Side-chain requirements of a minibinder against a DUF6970 domain-containing protein

The target is a bacterial DUF6970 domain-containing protein, possibly a single domain of it. Its binding site combines strands bearing aromatic and aliphatic side chains with several loops, one of them rich in proline.

Target sequence: MAKLIHELQSQPPANPPAYIASYEYEGRVVYYVPPRCCDIFSDLYDASGQLMCHPDGGLTGHGDGRCPDFLSQRTNETILWRTNR

Starting minibinder, 70 residues: QSQEERDERYIGQIMGLLEALRRIFERLGASRLSPEEKREINRAIRESFRRVMAGEDFEEVKRAMVERFQ

Predicted complex (target, then binder):
Amino acid sequence: MAKLIHELQSQPPANPPAYIASYEYEGRVVYYVPPRCCDIFSDLYDASGQLMCHPDGGLTGHGDGRCPDFLSQRTNETILWRTNR
Amino acid sequence: QSQEERDERYIGQIMGLLEALRRIFERLGASRLSPEEKREINRAIRESFRRVMAGEDFEEVKRAMVERFQ
Repeated sequence: MAKLIHELQSQPPANPPAYIASYEYEGRVVYYVPPRCCDIFSDLYDASGQLMCHPDGGLTGHGDGRCPDFLSQRTNETILWRTNR
Repeated sequence: QSQEERDERYIGQIMGLLEALRRIFERLGASRLSPEEKREINRAIRESFRRVMAGEDFEEVKRAMVERFQ
């Protein structure tokens, strides 16, 4: 636990995501961060701010397999932030 | 400010707002909140994202949001 937290804190991403959005999914708000690069997973946070899954990205482009229907079922897109590059 | 400094600040602000959301739900007790109260909290946090990214001071935006739901 402590070793994992230390690694996350000591290596901030050098390549920010292109945008951050909220969606409605399974009747609630979720927060989506797209893959930042290459074979990196996306992140999907639930309405209470806990990480739910990685719905896409990764080596296969299909995420971690935990939210396989997110991309097809998400609605009510709201772009919270977008890079200008 | 350098591009790398802005990127680091942006990531920290995103993580900070998500942590604030978690703390608000923990403090209020998610099982005790009505669906409307949960929606109100999520609306406020989404507005806080927008305000911070538009250039408002992060600590002021976060403090105001947390105080609103104490």

All structures and binding outcomes described here come from prediction rather than experiment. Each candidate is made from, and compared with, the best design so far, called the template. Target residues are identified as such, and all others belong to the binder.

The strands present target I20, Y31, Y45, L80 and W81, bordered by loops around target P16, G49 and T83. In the starting design, helix 1 stretches from target P16 to target S48, while helix 2 covers target Y31, L80 and W81.

The first candidate carries Y10M, and its predicted affinity worsens. Y10 in helix 1 rests against target W81, whereas the methionine variant cannot be placed reliably. In this setting, the contact between the aromatic rings may help to seat the helix.

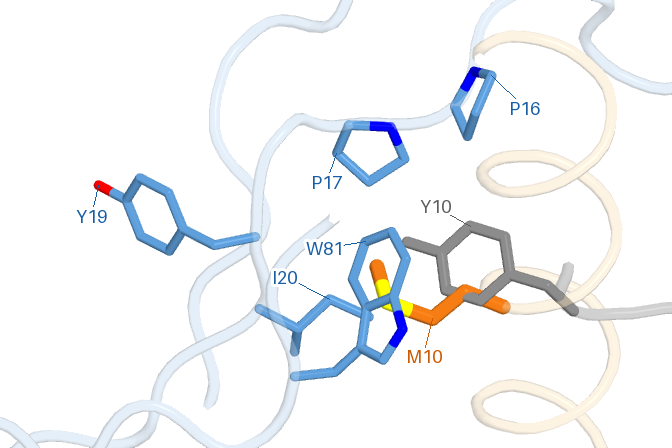
Y10M overlaid on the template pose, with the old side chain in gray, the new one in orange and target P16, I20 and W81 in blue. In every panel, a dashed line is a polar contact in that particular model; the discussion ignores those that don't recur across predictions.

As a variant of the template, R22H with N42V is a weaker predicted binder. R22 lies against target G49 and Q50, and N42 hydrogen-bonds to target Y31 and the backbone of target A47. Valine cannot form those side-chain bonds, but no dependable pose emerges and either substitution could be responsible.

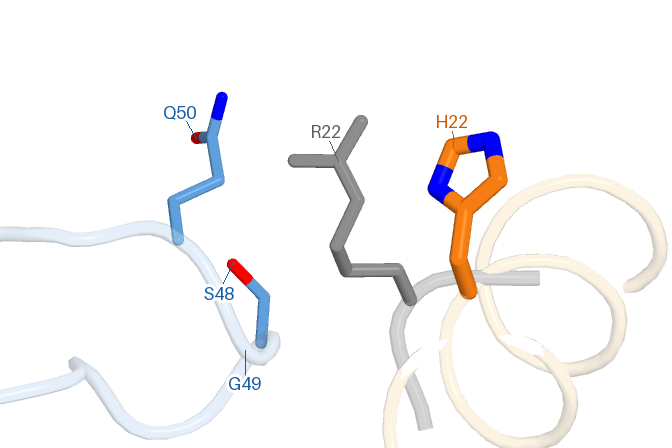
R22H overlaid beside target S48, G49 and Q50.

L21Y with R22Y is a probable impairment of modelled binding. L21 nestles against target Y31, S48 and G49, with R22 along the same loop. Two bulky rings may crowd this turn, although the variant's position is too uncertain to tell.

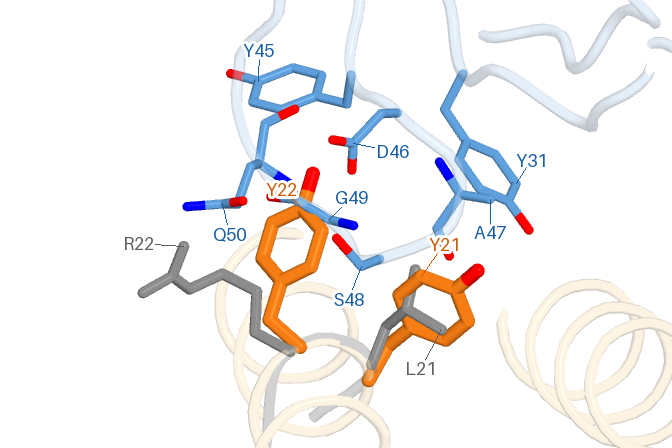
L21Y and R22Y overlaid beside target Y31, S48, G49 and Q50.

The candidate with L18F and F25I seems, by prediction, to bind less strongly than the template. L18 meets target Y45 and F25 meets target S48. Both replacements are hydrophobic, yet the complex is poorly defined, suggesting that shape matters at one or both positions.

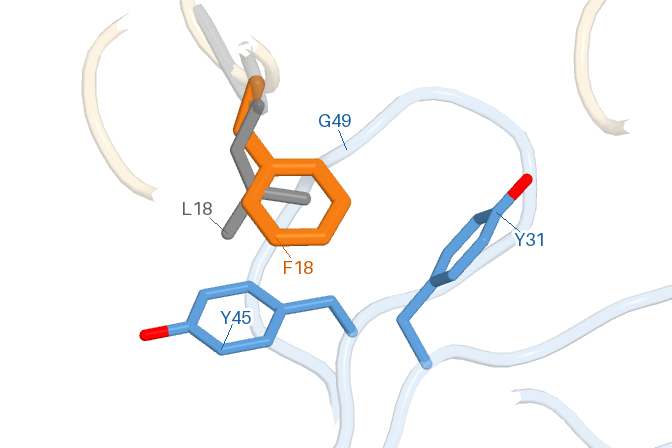
L18F overlaid beside target Y31, Y45 and G49.

L21H alone is computed to be affinity-reducing. A polar ring replaces the leucine against target Y31, S48 and G49, and may fit there less well. No trustworthy arrangement is available to show its contacts.

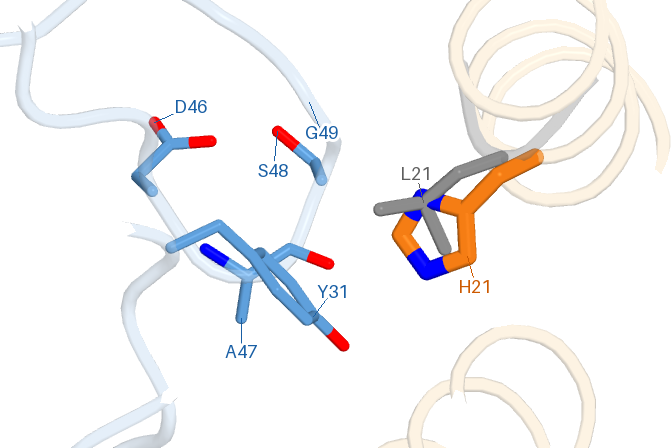
L21H overlaid beside target Y31, S48 and G49.

For R22N with R46V, the expected consequence for complex formation is a loss. The arginines reach target G49 and Q50 from helix 1 and target Y31 and L80 from helix 2. Shorter side chains might not span these gaps, but the variant's placement is unresolved.

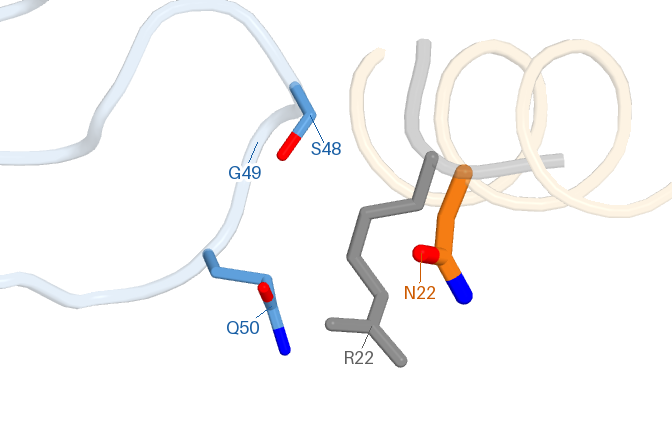
R22N overlaid beside target S48, G49 and Q50.

With I11Y and M53A, predicted affinity improves greatly. Position 11 exchanges target P13 for target V33, while alanine retains the methionine's contact with target W81. The binder shifts: Q13 reaches target W81, L18 reaches target I20, R22 hydrogen-bonds to the backbone of target G49, and D7 leaves target P16. Enlarging one side chain while trimming another may let the helices settle better, though neither can be credited alone. Both enter the template.

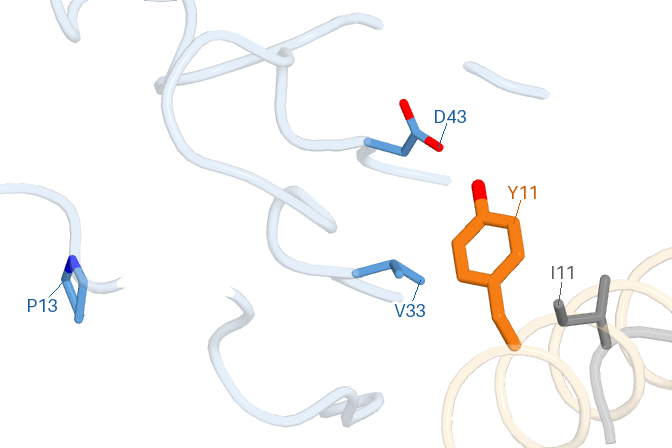
I11Y with target P13, V33 and D43.

As a variant of this template, L21F is a far weaker predicted binder. Leucine sits against target S48 and G49, while phenylalanine yields no credible docking. Since the ring is also nonpolar, its bulk or shape is the likelier difficulty.

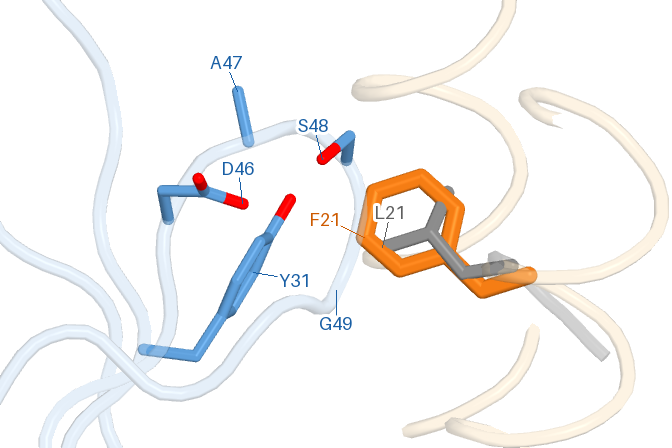
L21F overlaid beside target Y31, S48 and G49.

R22K is a probable large impairment of modelled binding. Lysine still touches target G49 but loses the arginine's backbone hydrogen bond there and its contact with target Q50. The pose also moves, separating L18 from target I20. Positive charge alone apparently cannot replace arginine's reach and broad guanidinium group.

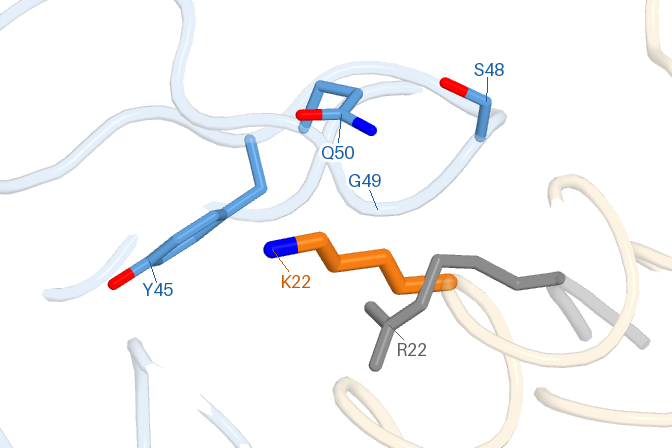
R22K with target Y45, G49 and Q50.

The candidate with E8A and R46L appears in the calculation to bind about as strongly as the template, which is retained. Position 8 grazes target R36 before and target P16 afterwards. Leucine only brushes target S22, Y31 and L80, whereas arginine lies firmly against the last two. The binder shifts, and gains such as a hydrogen bond from D7 to target T83 may offset the losses.

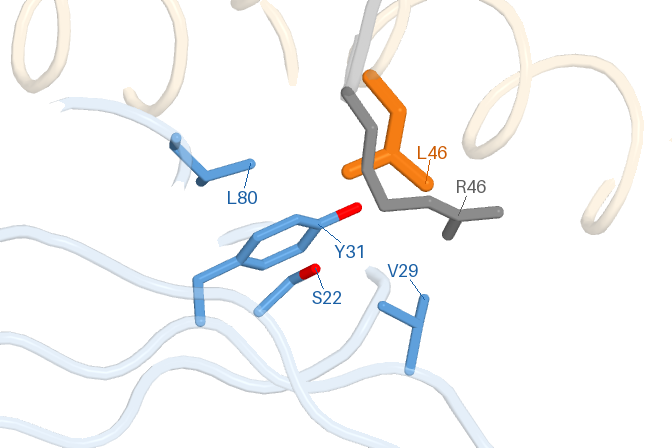
R46L with target S22, Y31 and L80.

L21H, tried on the current template, is classed as affinity-reducing by prediction. Histidine keeps target S48, loses target G49 and hydrogen-bonds to the backbone of target A47. An accompanying shift brings Y11 onto target P13 and P16 but draws L18 off target I20 and Q13 off target W81. The new contacts seemingly do not repay the rearrangement.

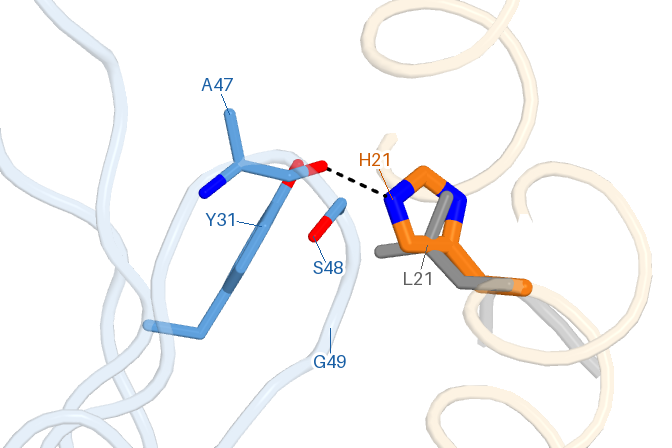
L21H with target A47, S48 and G49, the old binder overlaid on the new pose.

For I45F with F49V, the computed consequence for complex formation is a gain. In helix 2, position 45 stays on target Y31, now ring against ring, while the smaller residue at 49 keeps target L80 and releases target I20. D7 also gains target W81 and T83. Redistributing bulk along the helix may suit the strands better, and the pair is carried forward together.

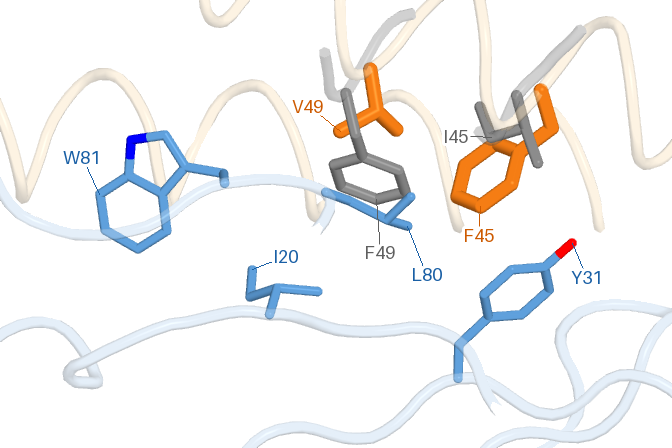
I45F and F49V with target I20, Y31 and L80.

When L21H is applied to this new template, predicted affinity worsens sharply. Leucine contacts target S48, and the histidine variant has no well-supported pose. That modest contact does not explain the size of the loss.

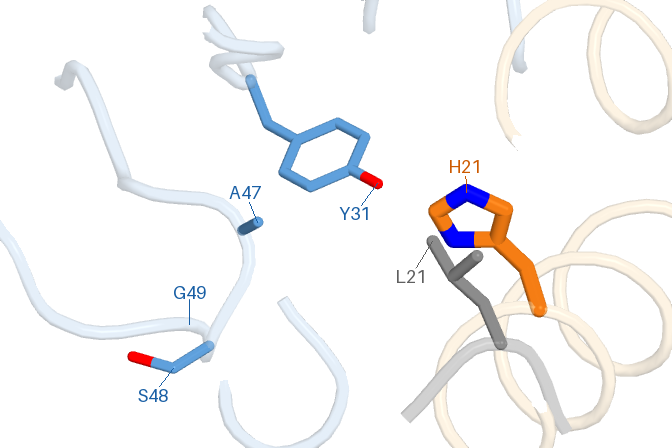
L21H with target Y31, A47 and S48.

As a variant of the present template, Y10M is a stronger predicted binder and is adopted. Methionine touches target W81 as tyrosine does, and L18 gains target G49. The same substitution is unfavorable in the starting design, so the flexible side chain may suit the tryptophan only once other substitutions have reseated the helices.

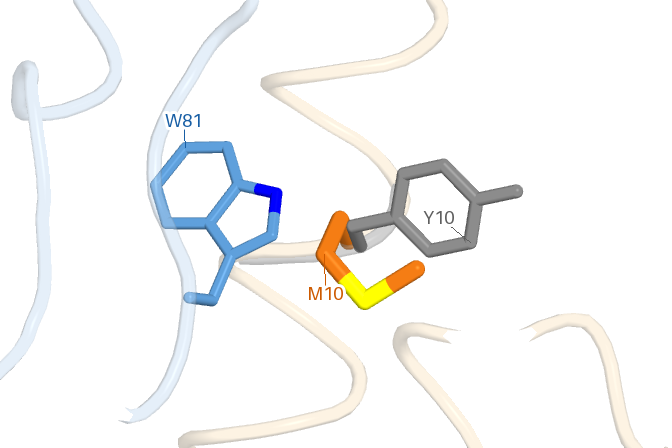
Y10M with target W81, the old binder overlaid on the new pose.

D7H with Y11E is a probable severe impairment of modelled binding. D7 contacts target P16 and W81, hydrogen-bonds to target T83 and forms a salt bridge with target R85; histidine merely touches target T83. Y11 covers target P16, P17 and I20 and hydrogen-bonds to target R36; glutamate offers only a salt bridge to that arginine. The new charge pair presumably cannot make up for the combined losses.

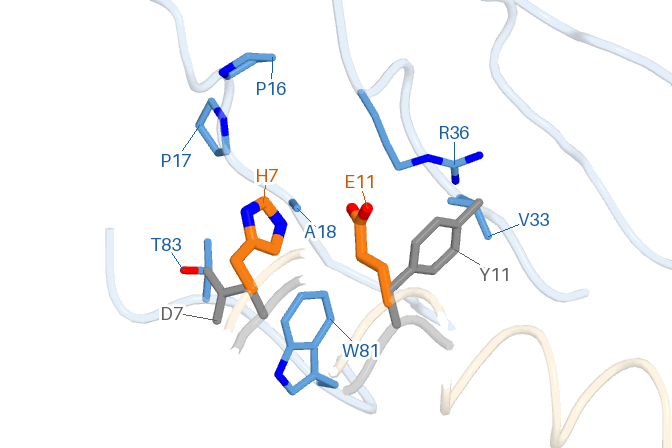
D7H and Y11E with target P16, P17, R36 and T83.

The candidate with L21H and A53N seems, as modelled, to bind about as strongly as the template, and is not adopted. Histidine keeps target S48 and adds a hydrogen bond to the backbone of target A47. Asparagine trades the alanine's contact with target W81 for a hydrogen bond to the backbone of target L80. This may offset a cost of histidine, but neither substitution is tested alone on this template.

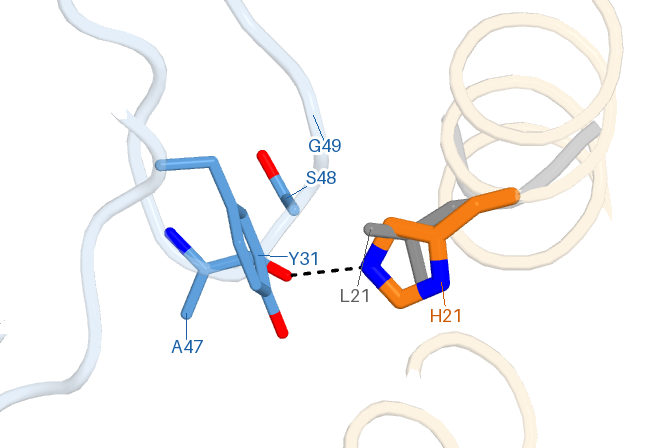
L21H with target Y31, A47, S48 and G49.

E4W with R46K is computed to be affinity-neutral, leaving the template unchanged. Tryptophan keeps target P16 and adds target N15, while lysine stays against target Y31 and L80 without the arginine's hydrogen bond to that tyrosine. Both effects may be small, or they may cancel.

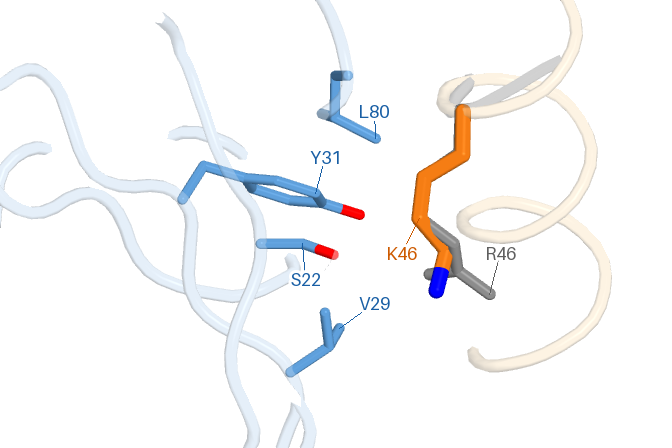
R46K with target V29, Y31 and L80.

For D7P, the expected consequence for complex formation is a loss. Proline still touches target P16 and T83 but gives up the hydrogen bond to the latter, the salt bridge with target R85 and the contact with target W81. This suggests that the carboxylate matters, although proline may also disturb helix 1.

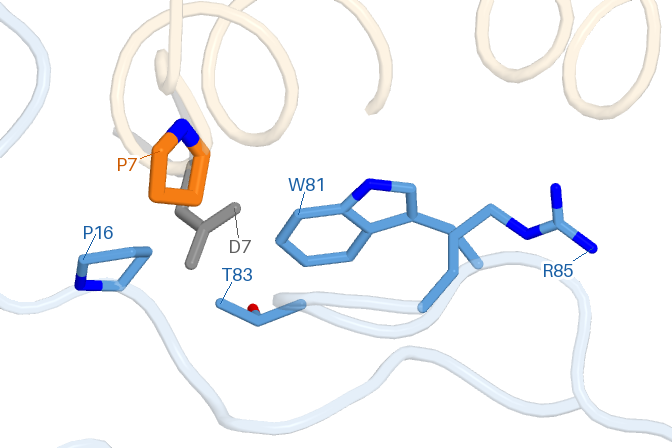
D7P with target P16, W81, T83 and R85.

The best design of the series carries Y10M, I11Y, I45F, F49V and M53A, and is predicted to bind far better than the starting design.

Final sequence: QSQEERDERMYGQIMGLLEALRRIFERLGASRLSPEEKREINRAFRESVRRVAAGEDFEEVKRAMVERFQ

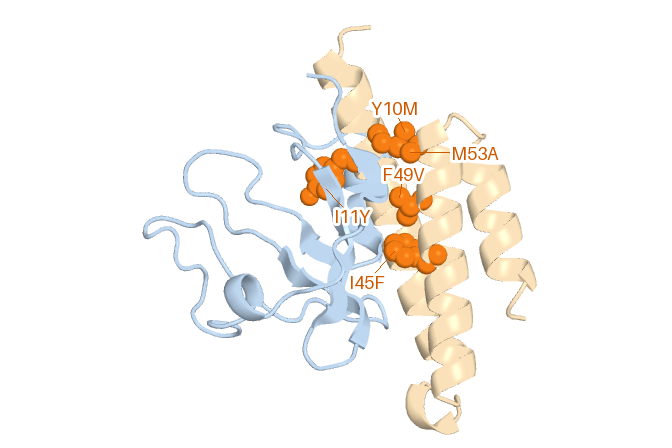
The final complex, with the target in pale blue, the binder in pale orange and side chains that differ from the start as orange spheres.

Against this target, the predictions favor a first helix with aspartate at 7 for target T83 and R85, and tyrosine at 11 across target P16, P17, I20 and R36. Further along, they favor leucine at 21 and arginine at 22 against the loop from target S48 to Q50, with I14, L18 and F25 retained as hydrophobic support. On the second helix, the preferred arrangement keeps N42 hydrogen-bonded to target Y31 and A47, and combines an aromatic residue at 45 with small nonpolar residues at 49 and 53 over target L80 and W81. In that setting, methionine at 10 suits target W81, while positions 4, 8 and 46 appear more permissive. The predictions generally disfavor rings at 21, replacements for arginine at 22, even lysine, and loss of the acidic side chain at 7.